Q: What is the target?

A: YbeY, an endoribonuclease from Pseudomonadota. Its binding site spans exposed strands, a long loop rich in proline and phenylalanine, and neighbouring helices bearing tyrosine and histidines. All structures and binding effects here are a model's predictions, not measurements.

Q: The target sequence is: MHLILNNFKSSKFIKLSKAEILNIVEEVLKTVEYKFTKNHQLNLSFVSSEEMKLLNKTYRNKDKPTNVLSFEMPKNFPVGDEKTLIGEIALCEEIIYEESKKYKKIFENRLKHMIIHGLLHLIGFDHVNKDEGNKMESVEKKIMKSISAGDPY

The starting design, a 70-residue minibinder, is: SFLPSYGISGPIALIKVLKQMNRGEKKVLKKFLLKELGLPPDDDDDEDDDELDEKVSRLVKEVAKQYVKN

The predicted pose of the binder on its target:
């Protein structure tokens, strides 16, 4: 699959390679039995707190930064036949770093959790109600364990 | 599956590459986005490239509000 990273080289906190991030993405997709090919595409954007605040206000009407936003693709999006668009994830490393300190998690593990969480949204998971939230959380814990990234809860 | 891939997988990437798309591609995208929002077609042939870009950008944002998750 194609993993597209935006603003990755300018990251202040991130020590993961592109290859390591791709392995996490593929582990999520395999764990939930989501079939993918070399033509599947995911965008990951690393954004500042100010950029995330603008995104969160624009798309969710919340005038504050957040850790992660996921944007699903509409069905029948008019893009070429040879690419399957999974979606786009915006990650705010500053908020994720602050949260890792607050919750006493290793930064890289909090970042991996946010990538997993954001990707699960793109492939149909949600936490609108308690049952959906419990299922999504259970899958997150399973994946985090499989990549040796600790317990995210 | 009509438009060429520009490395697009969502609204942030799409808005960044909008100026690289030709006018015909932007009109195909506009038609899709209007339909996605339940709005009538807009066949304004007199709009210039900046007007088309602004309209498409606004429509992308409105559609993306329906698909954003936290």
């Amino acid at each position: 699959m194609h993993l597209i990273l935006n603003n990755f080289k300018s990251s202040k906190f991130i020590k993961l390679s592109k290859a390591e991030i791709l392995n996490i993405v593929e582990e999520v997709l395999k764990t939930v039995e989501y079939k993918f090919t070399k033509n599947h595409q995911l965008n990951l954007s690393f954004v500042s707190s100010e950029e995330m605040k603008l995104l969160n206000k624009t798309y969710r009407n919340k005038d504050k930064p957040t850790n992660v936003l996921s944007f699903e693709m509409p069905k029948n999006f008019p893009v070429g036949d040879e690419k399957t668009l999974i979606g786009e994830i915006a990650l705010c490393e500053e908020i994720i770093y602050e949260e890792s300190k607050k919750y006493k998690k290793i930064f890289e593990n909090r970042l991996k959790h946010m990538i997993i969480h954001g990707l699960l949204h793109l492939i149909g998971f949600d936490h609108v109600n308690k049952d959906e939230g419990n299922k999504m959380e259970s899958v997150e814990k399973k994946i985090m364990k499989s990549i040796s990234a600790g317990d995210p809860y | 599956s009509f438009l060429p891939s520009y490395g697009i997988s969502g609204p942030i990437a799409l808005i960044k590459v909008l100026k690289q798309m030709n006018r015909g591609e932007k009109k195909v995208l506009k038609k899709f986005l209007l339909k996605e929002l339940g709005l009538p077609p807009d066949d304004d042939d007199d709009e210039d490239d900046d007007e088309l870009d602004e309209k498409v950008s606004r429509l992308v944002k409105e559609v993306a509000k329906q698909y954003v998750k936290n």

Give a verdict on A64G in the binder: is predicted binding tighter, looser or the same?

A: Tighter, so this candidate becomes the current lead. A64, in helix 3, rests against target Y59, whereas glycine only grazes Y59 and F71. Elsewhere, binder F2 gains contact with target V79, and binder S9 rearranges its hydrogen bonds. Removing the methyl may let the binder settle differently, but the contacts offer no clear explanation.

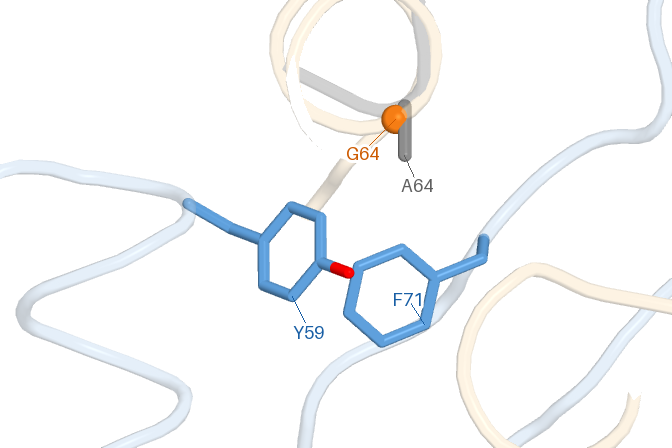
A64G near target Y59 and F71, with the old side chain gray, the new one orange and target residues blue. These views use one predicted model apiece and draw its polar contacts as dashes; the text counts only contacts that most of the models share.

Q: Is the I12Y plus Y67R variant predicted to bind worse than the current lead?

A: Yes, worse. In helix 1, tyrosine keeps I12's contacts with target L55, F71 and E88 and adds a hydrogen bond to E51. In helix 3, arginine adds a salt bridge to target E72. However, binder S9 loses its backbone bond to target E88, and binder P11 leaves target Y59. The larger ring may displace its neighbours, though neither substitution is isolated.

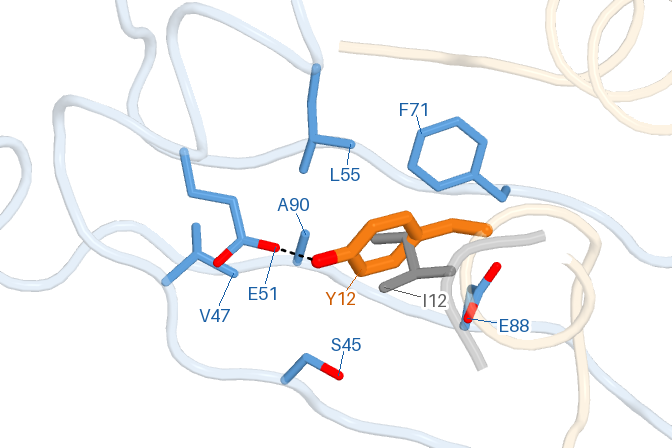
I12Y among target E51, L55, F71 and E88.

Q: Up, down or flat: predicted binding after Y67R with N70Q?

A: Flat, so the current lead stays. R67 again pairs with target E72. At the binder's tip, the longer glutamine keeps N70's contacts with target R60 and T66, gives up a bond to target V68, and reaches target N67 and L69. These extra contacts bring no net benefit.

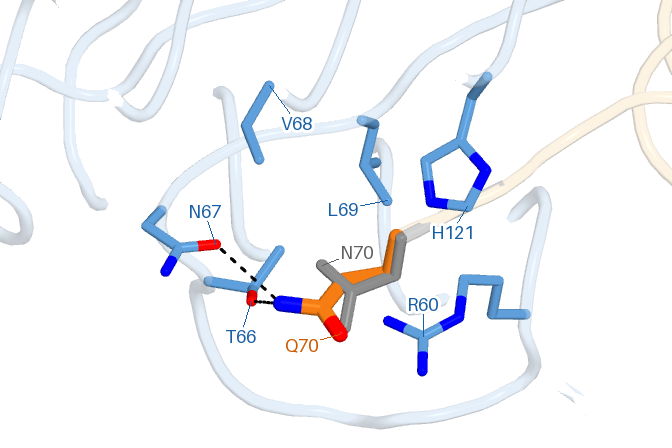
N70Q near target R60, T66, N67 and L69.

Q: Is the N70W variant predicted to bind more strongly?

A: No, it appears comparable. Tryptophan loses asparagine's hydrogen bonds to target T66 and V68 but still lies against R60, while its backbone bonds to target H121 and H127 instead of H117. This terminal position seems to have room for bulk.

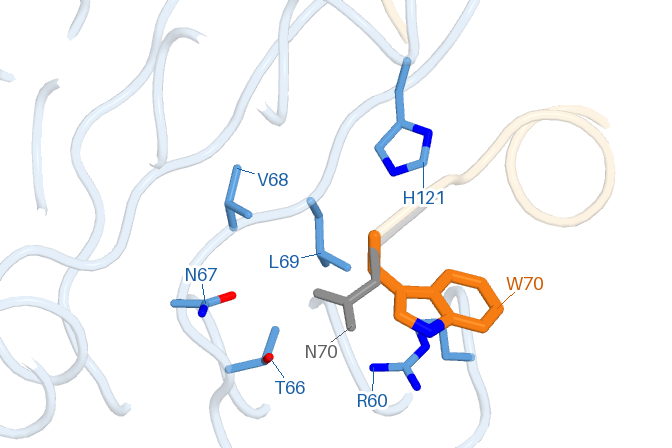
N70W beside target R60, T66 and H121.

Q: Compare the V68Y variant with the current lead: which is expected to bind more tightly?

A: The current lead, by a wide margin. Binder V68, in the tail, nestles among target Y59, R60, L69 and F71. Tyrosine loses L69, while binder I12 loses target F71 and binder N70 loses its side-chain hydrogen bonds. The hollow probably suits a compact hydrophobic group.

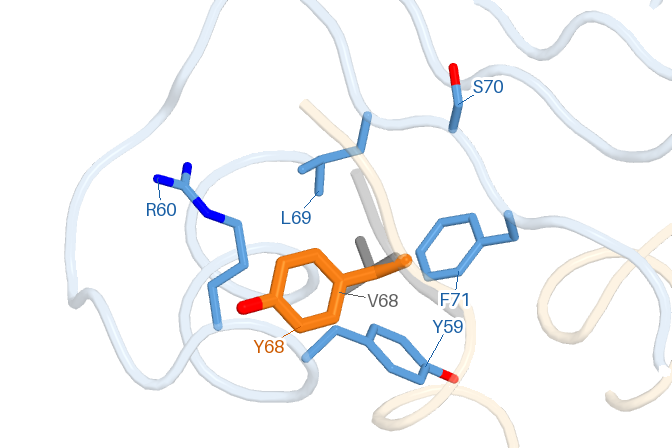
V68Y among target Y59, R60, L69 and F71.

Q: True or false: I12N changes predicted binding very little.

A: False; it deteriorates sharply. Isoleucine covers target L55 and F71, but asparagine holds no lasting contact, and the binder shifts position. A small polar amide is presumably a poor partner for this greasy patch.

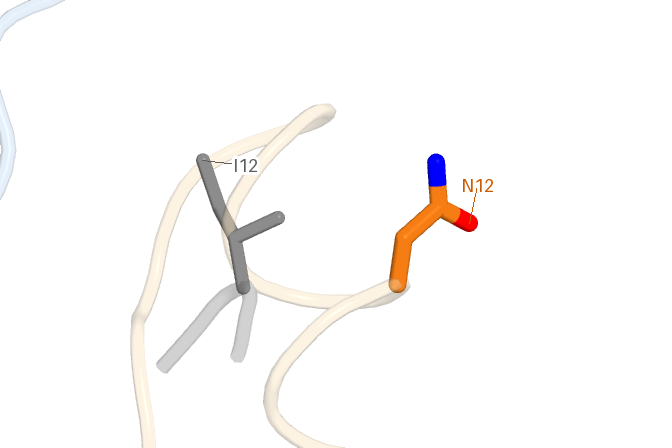
I12N, with the old binder overlaid on the new pose.

Q: What is the verdict on P11H: tighter, looser or the same in the prediction?

A: Much looser. P11, in helix 1, sits against target Y59 and F71. Histidine keeps F71 and reaches P74 and the backbone of E72, but abandons Y59. The binder's opening loop also loses backbone bonds to target Q41 and G80. Proline's compact, rigid ring may both fit the aromatics and position that loop.

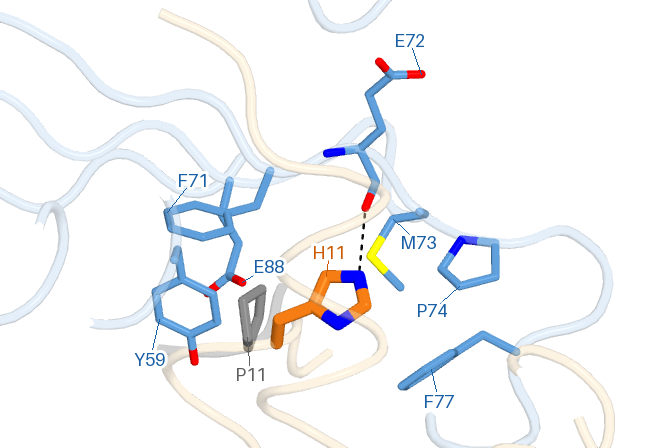
P11H near target Y59, F71, E72 and P74.

Q: Is P11K with K69T expected to bind worse than the current lead?

A: Yes, far worse. Lysine at 11 finds no stable partner in place of target Y59 and F71, and the binder moves. In the tail, threonine keeps K69's backbone bond to target S70 but loses the salt bridge to D126. Either could contribute, although P11H suggests that losing proline could suffice.

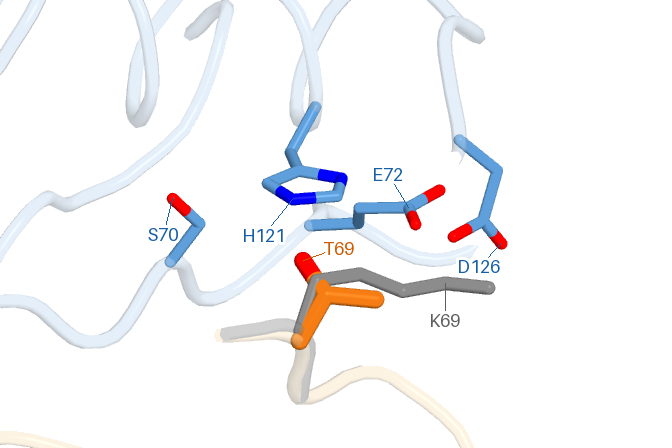
K69T near target S70, H121 and D126.

Q: Does predicted binding go up, down or stay flat after L3I with K65E?

A: Far down. L3, in the opening loop, touches target F77 and P78 and makes backbone bonds to P78 and G80; isoleucine sustains none of this. K65, in helix 3, lies against target Y59, which glutamate hardly reaches. Branching near the backbone and charge reversal are both plausible causes.

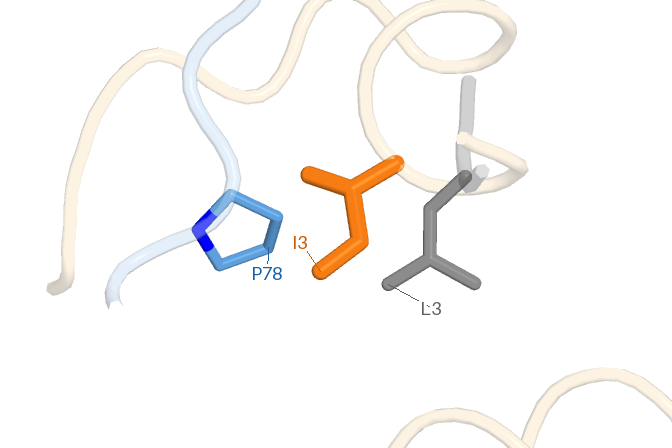
L3I near target P78, with the old binder overlaid on the new pose.

Q: Is the E36Q variant predicted to bind more strongly?

A: No, it looks comparable. Both glutamate and glutamine at this helix 2 position touch target P74, so the charge appears to matter little.

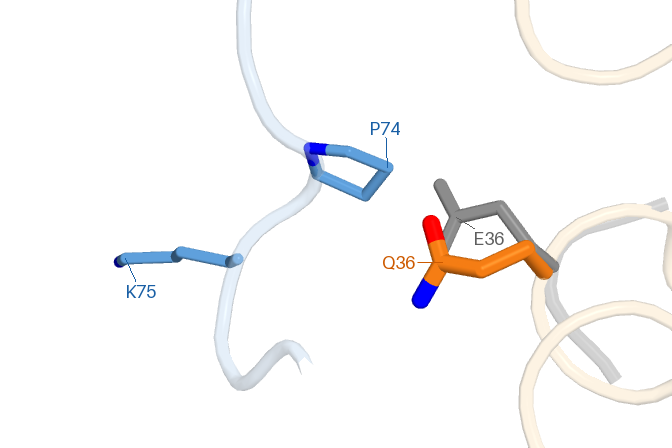
E36Q beside target P74 and K75.

Q: Which is modelled to bind more tightly, the current lead or L29N with K65R?

A: The current lead, by far. The model cannot place this candidate reliably, so its contacts are unknown. The substitutions replace a helix 2 leucine that meets target F77 and the lysine against target Y59. Making a hydrophobic contact polar could be costly, but the arginine may share responsibility.

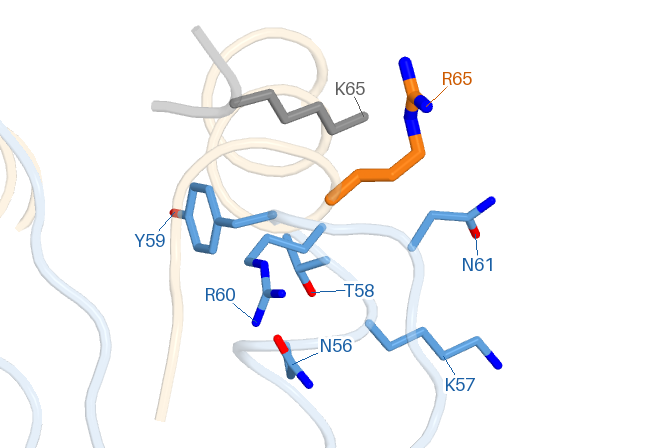
K65R near target T58, Y59 and R60, with the variant overlaid on the earlier design's pose.

Q: True or false: S9N with K69N barely changes predicted binding.

A: True. S9, just before helix 1, hydrogen-bonds to target Q41 and N43. Asparagine keeps a bond to N43 and the backbone pairing with E88. Binder N69 trades the salt bridge to target D126 for a hydrogen bond to E72, so that bridge seems dispensable here.

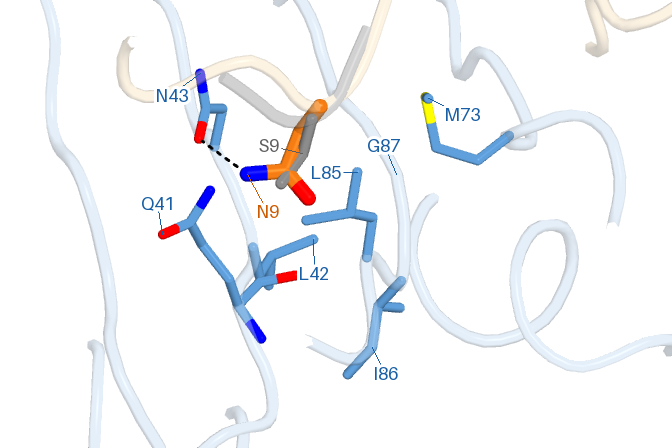
S9N among target Q41, L42, N43, L85 and G87.

Q: And S9N with P11L: is predicted binding tighter, looser or the same?

A: Much looser. Leucine retains target F71 but loses Y59, binder N9 now only skims the target strands, and binder F2 loses target P78 and V79. Since the previous candidate tolerates S9N, replacing proline is the likelier cause.

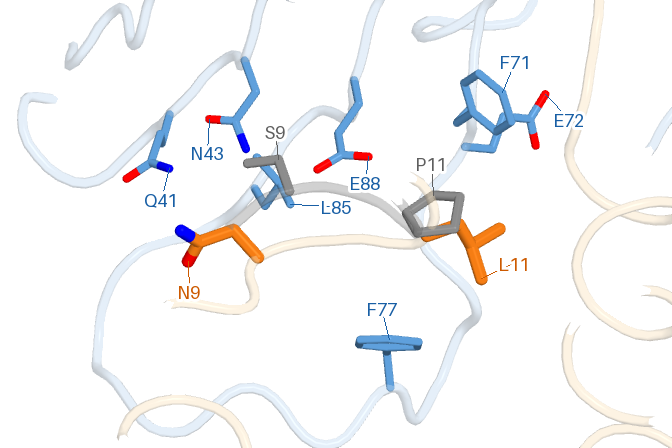
S9N and P11L near target Q41, N43, F71 and E88.

Q: Is L3T with S9A predicted to bind worse than the current lead?

A: Yes, far worse. Threonine loses leucine's hold on the target loop around P78, and alanine has no hydroxyl to bond with target Q41 and N43. Binder P11 also leaves target Y59 and F71. Both attachments of the opening loop change together, so their effects cannot be separated.

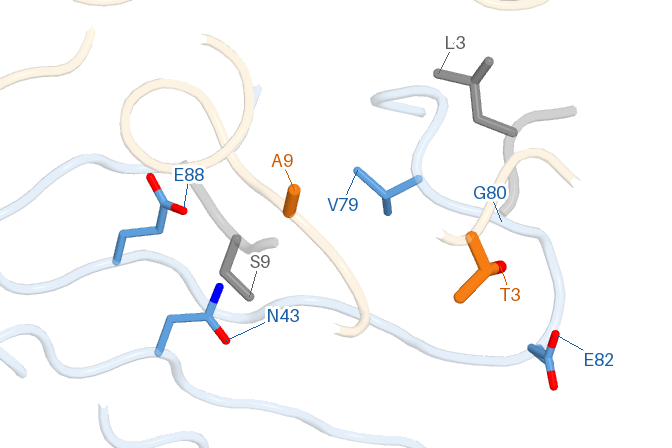
S9A and L3T near target N43, V79, G80 and E88, with the old binder overlaid on the new pose.

Q: Up, down or flat: modelled binding after K65D?

A: Steeply down. Aspartate scarcely reaches target Y59, the binder repositions, and binder L3 loses its backbone bonds to target P78 and G80. Lysine's long, flexible chain probably lies along the tyrosine ring in a way a short acid cannot.

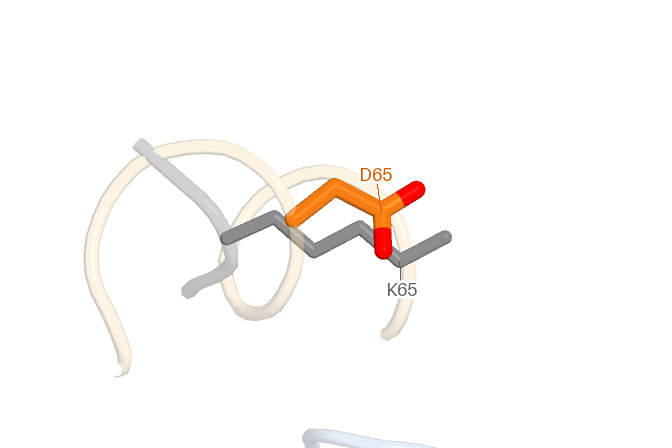
K65D, with the old binder overlaid on the new pose.

Q: Is I12R with N70F predicted to bind more strongly?

A: No, much more weakly. Arginine gains a salt bridge to target E88 and a hydrogen bond to S45, but loses isoleucine's contact with F71. Phenylalanine at 70 loses asparagine's side-chain bonds yet stays against target R60, much like the tolerated tryptophan. That points toward the charge at 12 as the problem.

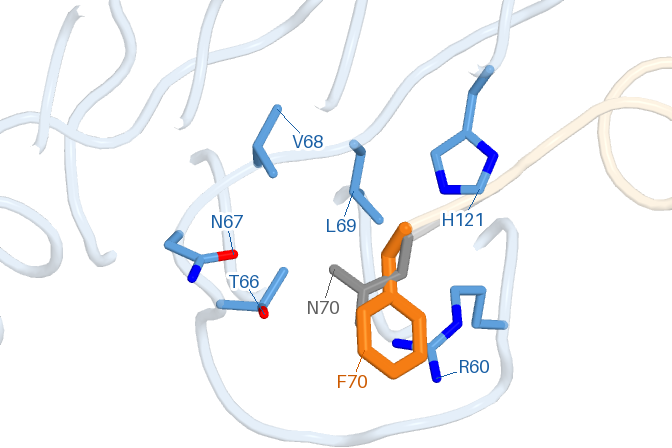
N70F beside target R60, T66 and H121.

Q: Compare S9V plus Y67R with the current lead: which has tighter predicted binding?

A: The current lead. Valine still touches target Q41, N43, G87 and E88, but serine's hydrogen bonds disappear. R67 again bridges to target E72. Because Y67R is tolerated alongside N70Q, the lost polar bonds at 9 are the more probable explanation.

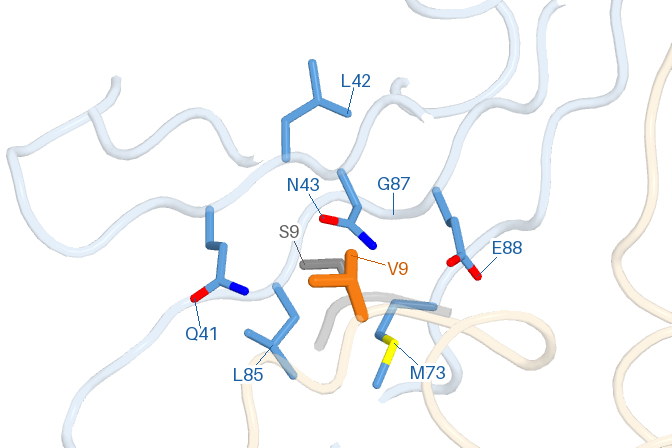
S9V among target Q41, N43, G87 and E88.

Q: True or false: F32W has little effect on predicted binding.

A: True. Either ring on helix 2 covers target P74, N76, F77 and P78. Tryptophan adds a hydrogen bond to the N76 backbone, but binder V28 and E36 lose their contacts with that loop, perhaps cancelling the gain.

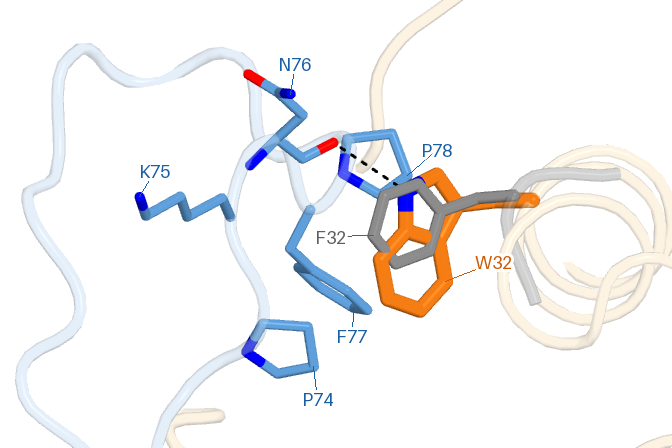
F32W against target P74, N76, F77 and P78.

Q: Give a verdict on A13S with N70Q: tighter, looser or the same predicted binding?

A: Tighter, and this candidate becomes the current lead. In helix 1, serine keeps alanine's backbone bond to target E88 and adds one from its hydroxyl, a natural partner for a carboxylate. Q70 again reaches target T66, N67 and L69, while binder S9 loses some backbone bonding. N70Q gives no gain alongside Y67R, which hints at serine's contribution, but neither substitution appears alone.

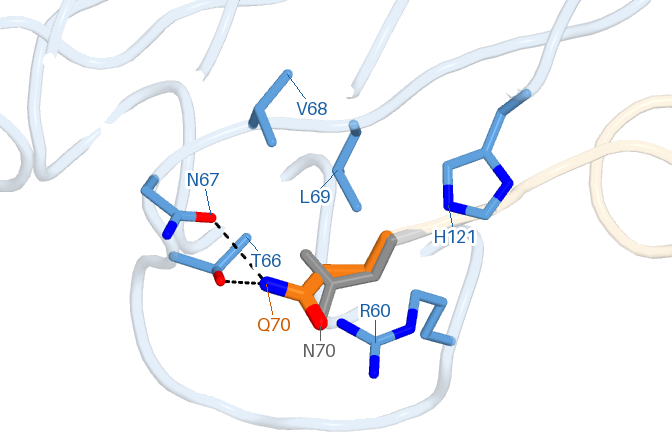
N70Q among target R60, T66, N67, L69 and H121.

Q: Which design is best overall?

A: The one carrying A64G, A13S and N70Q. It is predicted to bind far better than the start, with a confidently modelled interface.

Its sequence is: SFLPSYGISGPISLIKVLKQMNRGEKKVLKKFLLKELGLPPDDDDDEDDDELDEKVSRLVKEVGKQYVKQ

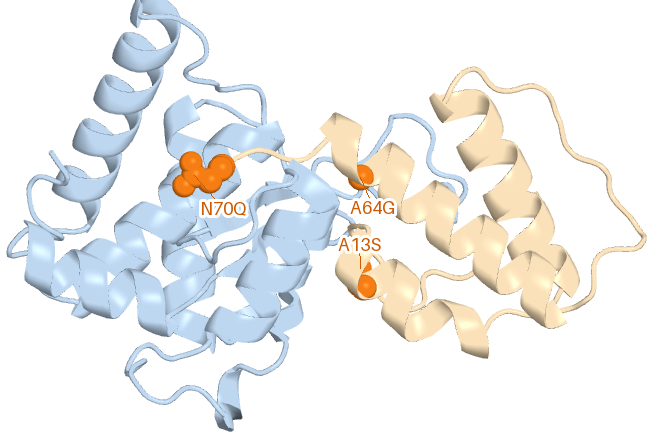
The whole final complex, with the target pale blue, the binder pale orange and side chains that differ from the start as orange spheres.

Q: What does this target want from a binder?

A: The predictions favor a close hydrophobic fit around target L55, Y59 and F71, supplied by binder P11, I12 and V68, with K65 alongside and glycine at 64. On the target's loop around F77 and P78, they favor an aromatic at binder position 32 and keeping L3 and L29, though those leucines change only in pairs with other substitutions.

Along the target strands, they favor a small hydrogen-bonding residue at binder position 9, facing Q41 and N43, and probably serine at 13, facing E88. Binder positions 36, 67, 69 and 70 look more forgiving, with glutamine at 70 in the best design.

The predictions argue against replacing binder P11, putting polar or charged groups at 12, a bulky ring at 68 or an acid at 65. An added salt bridge or hydrogen bond does not appear to compensate for disturbing the hydrophobic fit.